# Minibinder interface replacements against thiosulfate sulfurtransferase PspE

The target is thiosulfate sulfurtransferase PspE from Listeriaceae.

Target sequence: MYTSISTKELDEKRKSYDIIDVRDRDAFLERHIEGAENIPIEELEEHLDHLSKEKNYAVICYSGKRSMLASEFLDSQGFQVTNVRGGMNEW

Starting binder sequence: NDEIYERIIYLFRRFIKLQRILKKNGGGSDDEYEELQQESRRISRRFFQVAIRYVEDDDDDDDDDDDIEEEIKEIIEDFKRFRRRVYRLIKAES

This is the structural model for those sequences.
């Protein structure tokens, strides 16, 4: 099961999440949330073995569309995930 | 093309529900249970691979790929086949 939160909620509860930024590496290097891990969405499947099912992940992209896809995928694989609505566009 | 995005999300959610049903009722044959679990992971990966090609994160929604409808049709058929196998397995356990 997964949920969605706003960027404001993420900022208020930052320590409750391990943040995954699924944008391209160039976008991540230009500007990102401090402490976030960059896993471009095309590489997400290859990183599943390194993710923990015991952690709560917050998944973010630019607008919230692709991070919703990533959240649905990770949930289907058994991970605890939350999508960040509005993405970095609203950060 | 929010319609394509919504269709993909809807299918993912339906598939996740079937995975939960399989896990909850997976006290049947070990080989069949494992086969269906592996199949469920393969189908989820296929959904994801198709989705990331057609859902843009930028404001550019120019998606003129006619193949998307055919790929969605194939995923729906995989979903229906998987659904039938799950329910057959559950009925065999009754």
């Amino acid at each position: 099961m997964y949920t969605s939160i706003s960027t404001k909620e993420l900022d208020e509860k930052r320590k409750s999440y391990d943040i995954i930024d699924v944008r391209d590496r160039d976008a991540f290097l230009e500007r990102h949330i401090e402490g976030a891990e960059n896993i471009p969405i095309e590489e997400l499947e290859e990183h599943l073995d390194h993710l923990s099912k015991e952690k709560n992940y917050a998944v973010i992209c630019y607008s919230g569309k692709r991070s919703m896809l990533a959240s649905e995928f990770l949930d289907s694989q058994g991970f605890q995930v939350t999508n960040v609505r509005g993405g970095m566009n609203e950060w | 093309n929010d319609e394509i995005y919504e269709r993909i999300i809807y299918l993912f959610r339906r598939f996740i529900k079937l995975q939960r049903i399989l896990k909850k009722n997976g006290g049947g044959s070990d080989d069949e249970y494992e086969e269906l679990q592996q199949e469920s992971r393969r189908i989820s990966r296929r959904f994801f691979q198709v989705a990331i090609r057609y859902v843009e994160d930028d404001d550019d929604d120019d998606d003129d790929d006619d193949d998307i409808e055919e790929e969605i049709k194939e995923i729906i058929e995989d979903f229906k086949r998987f659904r039938r196998r799950v329910y057959r397995l559950i009925k065999a356990e009754s």

All structures and effects described here come from computation, and none from experiment.

Candidate 1. Arginine goes in place of the binder's Gln49, a second-helix residue that hydrogen-bonds to target Glu45. This may render the binder about as potent at binding the target as the running best, which remains the starting design. Arg49 forms a salt bridge with Glu45 while binder Arg45 loses its own, so one charge pair probably just stands in for another.

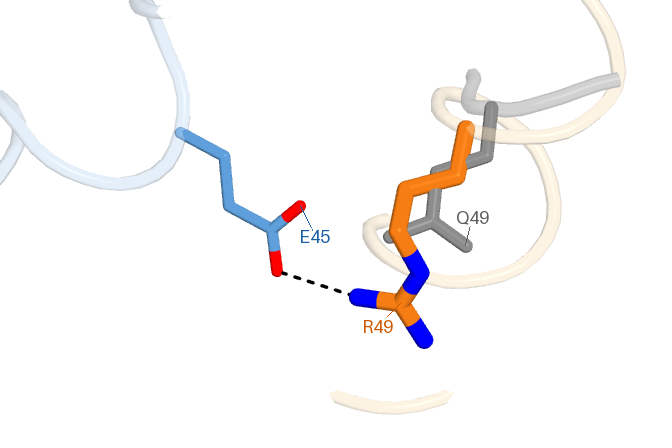
Arginine in place of binder Gln49 near target Glu45, with the old side chain gray, the new one orange and target residues blue. The close-ups each come from a single predicted structure, whose polar contacts are dashed; some don't hold up in repeat predictions, and the text doesn't count them.

Candidate 2. Lysine goes in place of the binder's Arg13, which reaches from the first helix to hydrogen-bond with target Tyr2 and form a salt bridge with target Glu72. The replacement appears inconsequential for predicted binding and is not kept. Lys13 rests against Glu72 without either bond, suggesting that a flexible, positive side chain is enough beside this acid.

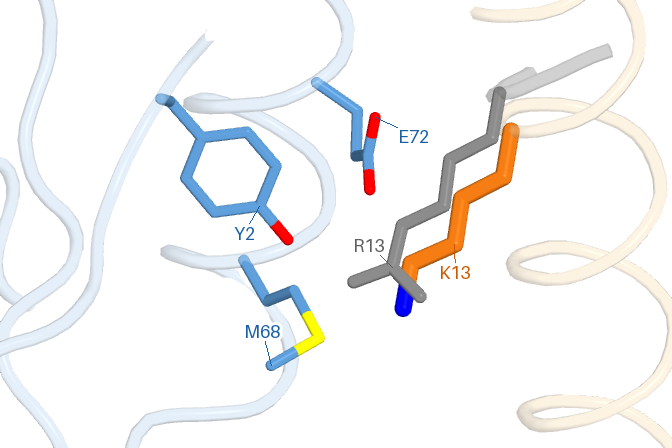
Lysine in place of binder Arg13, with target Tyr2, Met68 and Glu72.

Candidate 3. Isoleucine goes in place of the binder's Ala51, which sits on the second helix against target Leu69. With this replacement, predicted binding comes out weaker than for the running best, which stays. Ile51 still touches Leu69, but the binder shifts, gaining contacts with target Glu45 and Ser76 while its first helix loses contacts with target Lys65 and Met68. The site probably lacks room for a branched side chain.

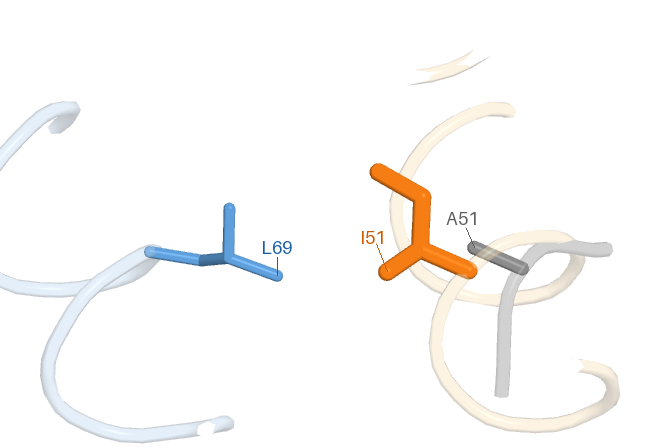
Isoleucine in place of binder Ala51 beside target Leu69, with the old binder laid onto the new pose.

Candidate 4. The binder's second helix takes tyrosine in place of Arg41, which grazes target Gln77, and proline in place of Ala51, which touches target Leu69. Bearing both, the binder is predicted to bind the target less strongly, and neither is kept. The pose moves: Tyr41 meets target Glu45, Leu48 and Phe73, Pro51 only brushes target Arg66, and binder Phe48 loses target Leu44 and Ala70. Proline may distort the helix, though the two effects cannot be separated.

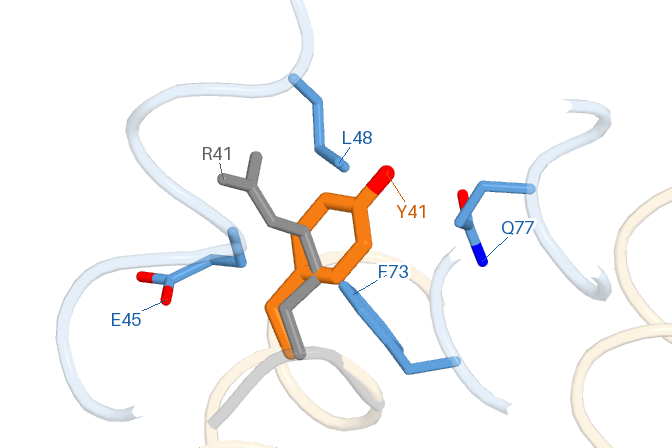
Tyrosine in place of binder Arg41, with target Glu45, Leu48, Phe73 and Gln77 and the old binder laid onto the new pose.

Candidate 5. Tyrosine goes in place of both the binder's Arg20, a first-helix residue salt-bridged to target Asp75, and its Gln49, hydrogen-bonded to target Glu45. In summary, the predicted direction for binding is downward, and the running best stands. Tyr20 finds no lasting partner, and Tyr49 hardly reaches Glu45. Leaving both target acids without these polar bonds is a likely cause, with each replacement's share unknown.

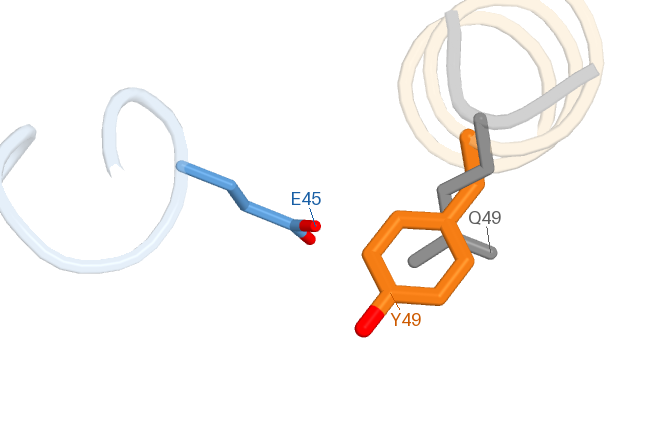
Tyrosine in place of binder Gln49, with target Glu45.

Candidate 6. Phenylalanine goes in place of the binder's Gln19, which hydrogen-bonds from the first helix to the backbone of target Ser76. Isoleucine goes in place of its Phe48, which lies on the second helix among target Ile41, Leu44, Leu69, Ala70 and Phe73. Following these replacements, the binder is predicted to bind far more weakly, and both are dropped. No reliable bound arrangement emerges, so contacts cannot explain the result. Plausibly, isoleucine underfills the hydrophobic patch, phenylalanine cannot supply glutamine's hydrogen bond, or both.

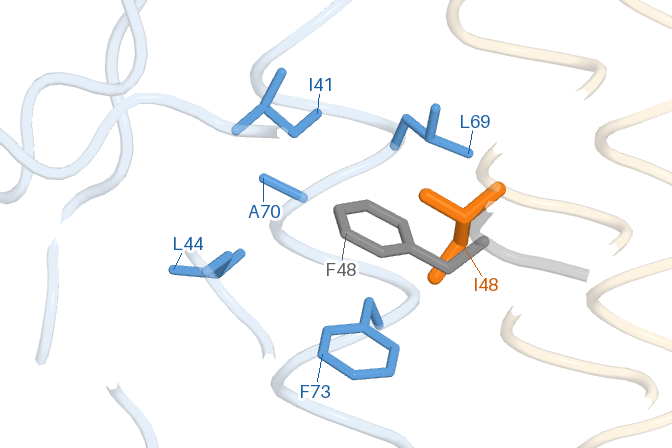
Isoleucine in place of binder Phe48, with target Ile41, Leu44, Leu69, Ala70 and Phe73.

Candidate 7. Histidine goes in place of the binder's Arg13, partner of target Tyr2 and Glu72. Isoleucine goes in place of its Arg45, a second-helix residue that leans on target Phe73 and forms a salt bridge with target Glu45. The pair may leave the binder about as potent as the running best, and is not adopted. His13 hydrogen-bonds to Glu72 and Ile45 keeps the Phe73 contact, which may be enough to make both salt bridges dispensable.

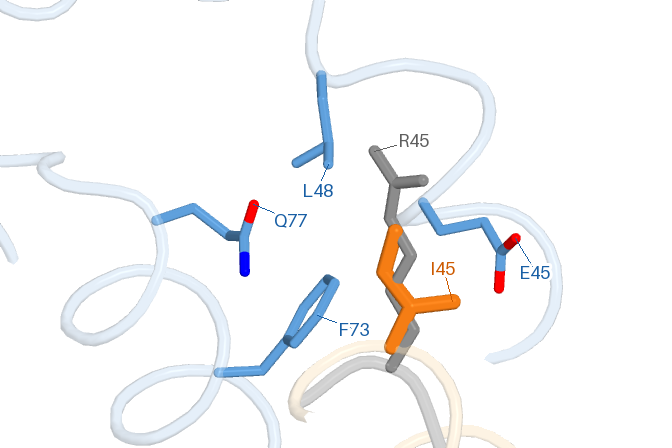
Isoleucine in place of binder Arg45, with target Glu45, Leu48, Phe73 and Gln77.

Candidate 8. Asparagine goes in place of the binder's Asp2, salt-bridged to target Lys65 at the start of the first helix, and leucine in place of its Phe48, in the target's hydrophobic patch. Together they appear detrimental to predicted binding and are discarded. Asn2 makes only glancing contact with Lys65. Leu48 keeps target Ile41, Leu69 and Phe73 but misses Leu44 and Ala70. Candidate 7 also lost the Lys65 bridge, at no clear cost, which casts suspicion on the smaller side chain at position 48 without isolating it.

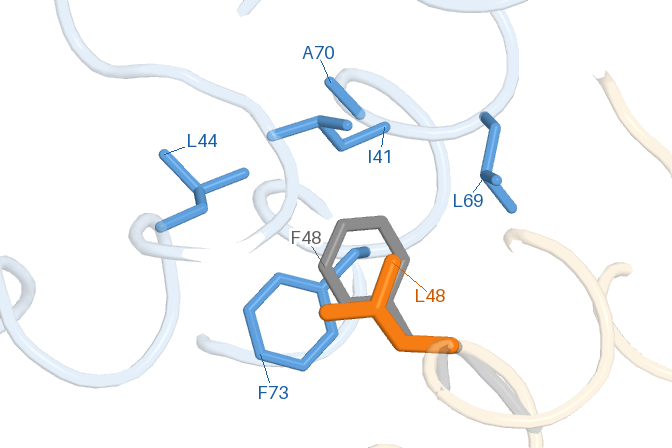
Leucine in place of binder Phe48, with target Ile41, Leu44, Leu69, Ala70 and Phe73.

Candidate 9. Phenylalanine goes in place of the binder's Arg13, which bonds to target Tyr2 and Glu72. With this replacement, predicted binding comes out far weaker than for the running best, which is retained. The binder cannot be placed on the target with any certainty. Since lysine and histidine were tolerated here, the likely problem is a bulky ring that offers Glu72 neither a charge nor a hydrogen bond.

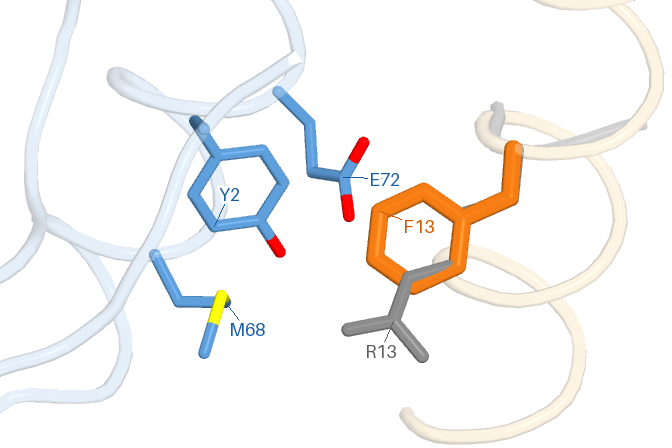
Phenylalanine in place of binder Arg13, laid onto the earlier design's pose, with target Tyr2, Met68 and Glu72.

Candidate 10. Leucine goes in place of the binder's Ile52, a second-helix residue that touches target Ile41 and Glu42 and makes a backbone hydrogen bond with target Arg66. Bearing this replacement, the binder is predicted to bind more strongly, and it becomes the running best. Leu52 loses the hydrogen bond but keeps Ile41 and Glu42 and reaches target Leu69. Elsewhere, binder Phe12 gains target Phe73 and Ser76, while binder Ile9 loses target Met68 and Leu69. Leucine branches farther from the backbone and suits helices better, which may let the binder seat more comfortably.

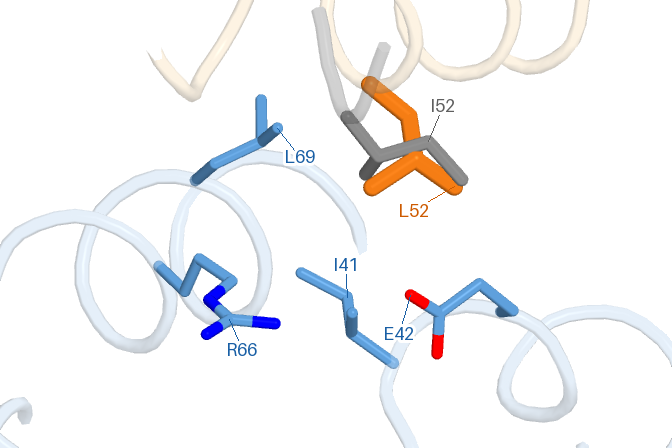
Leucine in place of binder Ile52, with target Ile41, Glu42, Arg66 and Leu69.

Candidate 11. The loop after the binder's second helix takes proline in place of Val55 and aspartate in place of Glu56. Val55 touches target Lys65, Arg66 and Leu69 and makes a backbone hydrogen bond with Lys65, while Glu56 forms a salt bridge with Arg66. The predicted direction for binding is steeply downward, so the Leu52 design stands. Pro55 holds no stable contact, and the shorter Asp56 scarcely reaches Arg66. Proline's rigid backbone may pull the loop off the target, though it is not tested alone.

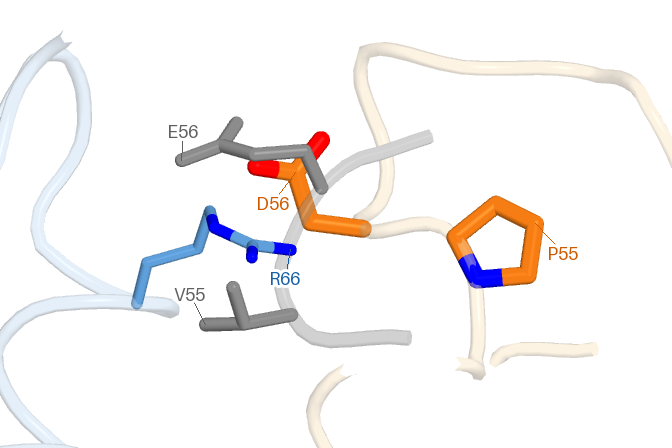
Proline and aspartate in place of binder Val55 and Glu56 near target Arg66, with the old binder laid onto the new pose.

Candidate 12. Histidine goes in place of the binder's Arg20, salt-bridged to target Asp75, and arginine in place of its Gln49, hydrogen-bonded to target Glu45. Following these replacements, the binder is predicted to bind more strongly, and both join Leu52 in the running best. His20 hydrogen-bonds to Asp75 and to the backbone of target Met1, also resting against that residue. Arg49 forms a salt bridge with Glu45. Arg49 alone was neutral in the starting design, which hints at a role for His20, but the gain here belongs to the pair.

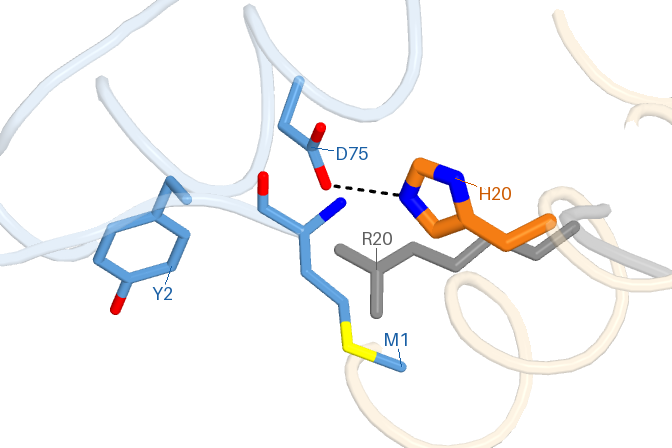
Histidine in place of binder Arg20, with target Met1, Tyr2 and Asp75.

Candidate 13. Threonine goes in place of the binder's Ile16, which lies on the first helix against target Glu72 and Ser76. This may render the binder more potent at binding the target, and the candidate becomes the running best. Thr16 keeps both contacts and adds a hydrogen bond to Glu72. Threonine is branched like isoleucine but carries a hydroxyl, which probably suits these polar neighbors better than pure hydrocarbon does.

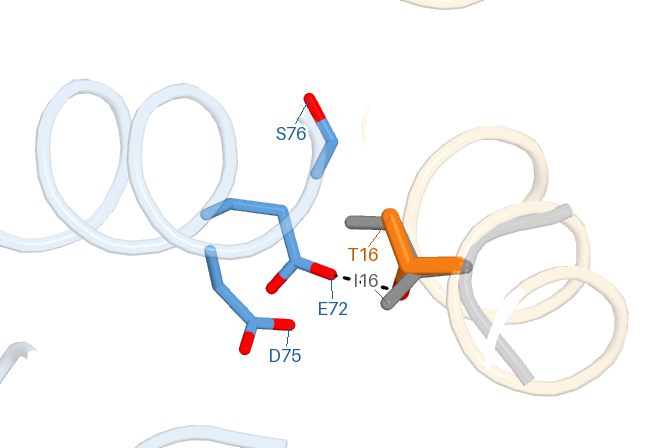
Threonine in place of binder Ile16, with target Glu72, Asp75 and Ser76.

Candidate 14. The binder's first helix takes phenylalanine in place of Tyr5, which touches target Lys65, and leucine in place of Phe12, which spans target Leu69, Glu72, Phe73 and Ser76. The pair appears detrimental to predicted binding and is not carried forward. Phe5 adds target Met68 and Leu69 to its contacts, but Leu12 retains only Glu72. Losing the broad ring at position 12 is the likelier cause, although removing the Tyr5 hydroxyl could also matter.

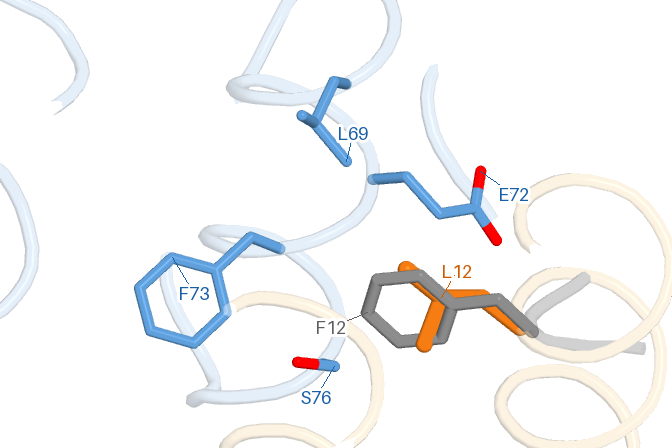
Leucine in place of binder Phe12, with target Leu69, Glu72, Phe73 and Ser76.

Candidate 15. Methionine goes in place of the binder's Val55, the loop residue against target Lys65, Arg66 and Leu69. With this replacement, predicted binding comes out about equal to the running best, so valine stays. Met55 keeps Arg66 and Leu69 but gives up Lys65, including the backbone hydrogen bond. Nonpolar contact here seems to matter more than that bond.

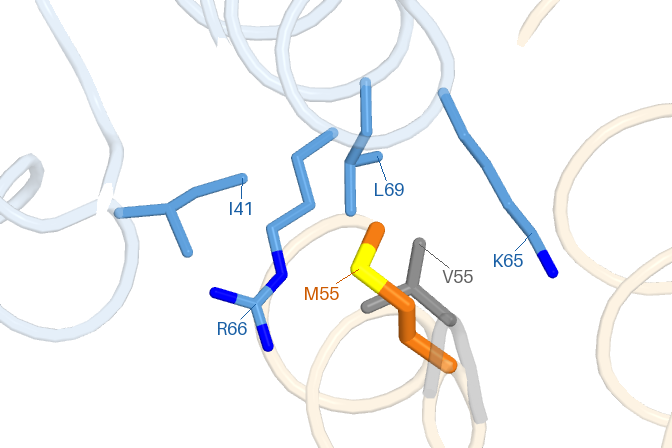
Methionine in place of binder Val55, with target Ile41, Lys65, Arg66 and Leu69.

Candidate 16. Histidine goes in place of both the binder's Thr16, which hydrogen-bonds to target Glu72 and touches target Ser76, and its Leu52, which lies against target Ile41 and Glu42. Bearing both, the binder is predicted to bind far less strongly, and the running best is unchanged. There is no trustworthy pose from which to read contacts. A ring may crowd position 16, and a polar side chain may suit Ile41 poorly, so either replacement could be responsible.

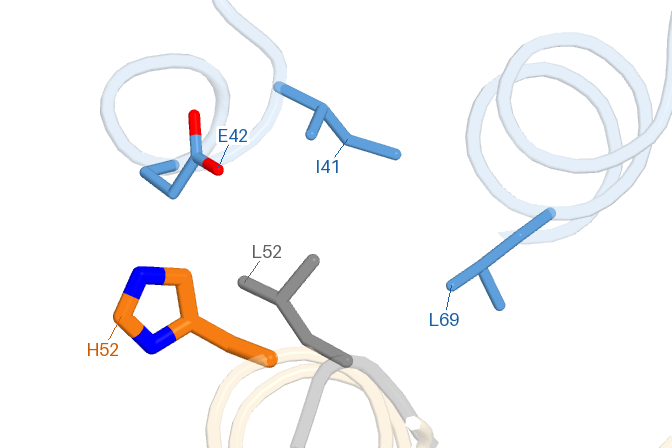
Histidine in place of binder Leu52, laid onto the earlier design's pose, with target Ile41, Glu42 and Leu69.

Candidate 17. Valine goes in place of the binder's Ala51, next to target Leu69. The predicted direction for binding is sharply downward, and alanine stays. Val51 still meets Leu69, but binder Phe12 loses target Ser76, binder Leu52 loses target Glu42, and binder Val55 loses its backbone bond to target Lys65. Binder Glu56 also comes near the like-charged Glu42. As with isoleucine, branching at this tight spot probably disturbs the surrounding fit.

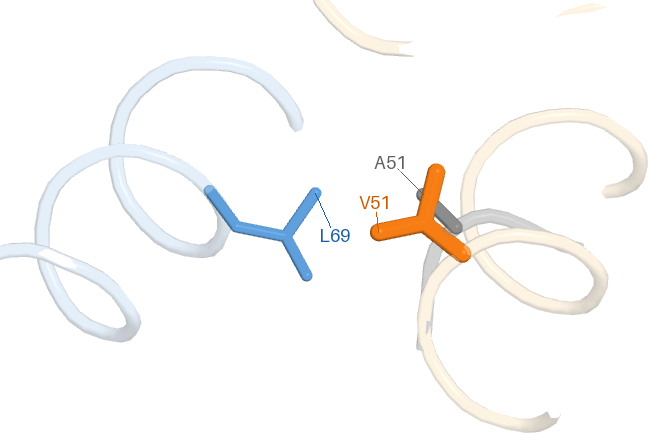
Valine in place of binder Ala51, with target Leu69.

Candidate 18. Glutamate goes in place of the binder's Arg41, which now touches target Gln77 and makes a backbone hydrogen bond with it. Following this replacement, the binder is predicted to bind about as strongly as before, and arginine is retained. Glu41 makes the same contacts despite its opposite charge, suggesting that charge matters little at this position.

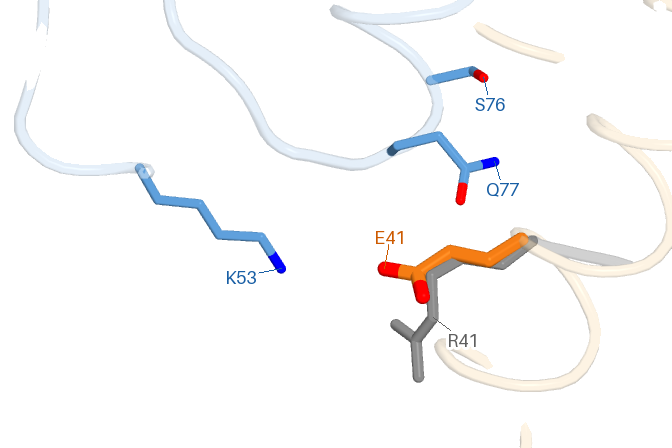
Glutamate in place of binder Arg41, with target Lys53, Ser76 and Gln77.

Candidate 19. Serine goes in place of the binder's Glu56, the loop residue salt-bridged to target Arg66. This may leave the binder about as potent as the running best, which stays. Ser56 only skims Arg66, so the bridge seems to add little, perhaps because water competes for it. That points toward Pro55 as the main trouble in candidate 11, though aspartate at position 56 was never tried alone.

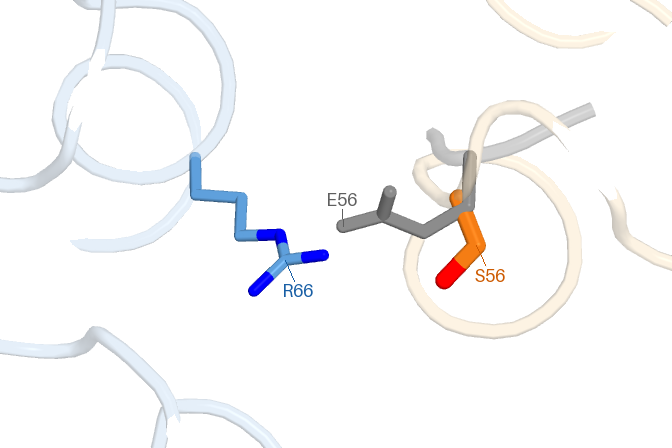
Serine in place of binder Glu56, with target Arg66.

The overall best is candidate 13, with threonine in place of Ile16, histidine in place of Arg20, arginine in place of Gln49 and leucine in place of Ile52. Its interface is modelled with confidence, and it is predicted to bind far more strongly than the starting design.

Final binder sequence: NDEIYERIIYLFRRFTKLQHILKKNGGGSDDEYEELQQESRRISRRFFRVALRYVEDDDDDDDDDDDIEEEIKEIIEDFKRFRRRVYRLIKAES

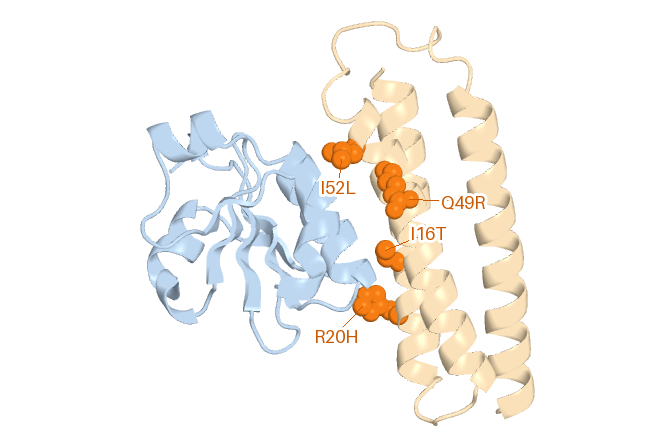
The whole final complex, with the target pale blue, the binder pale orange and the side chains that differ from the start as orange spheres.

Against this target, the predictions favor a close-fitting nonpolar center over target Ile41, Leu44, Leu69 and Phe73. On the binder, that means phenylalanine at positions 12 and 48, although smaller residues there were tried only alongside other replacements. It also means alanine at 51, leucine at 52, and a nonpolar residue such as valine or methionine at 55.

Around that center, the predictions favor polar partners for the target's acids. Target Glu72 suits arginine, lysine or histidine at binder position 13 and threonine at 16. Histidine at binder position 20, linking target Met1 and Asp75, and arginine at 49, facing target Glu45, are favored as a pair. Binder positions 41 and 56 look more tolerant, and a salt bridge gained or lost often changes little by itself.

The predictions argue against branched side chains at binder position 51 and phenylalanine at 13. With less certainty, because they came in pairs, they also argue against proline at 51 or 55, tyrosine at 20 and 49, histidine at 16 and 52, and shrinking either central phenylalanine.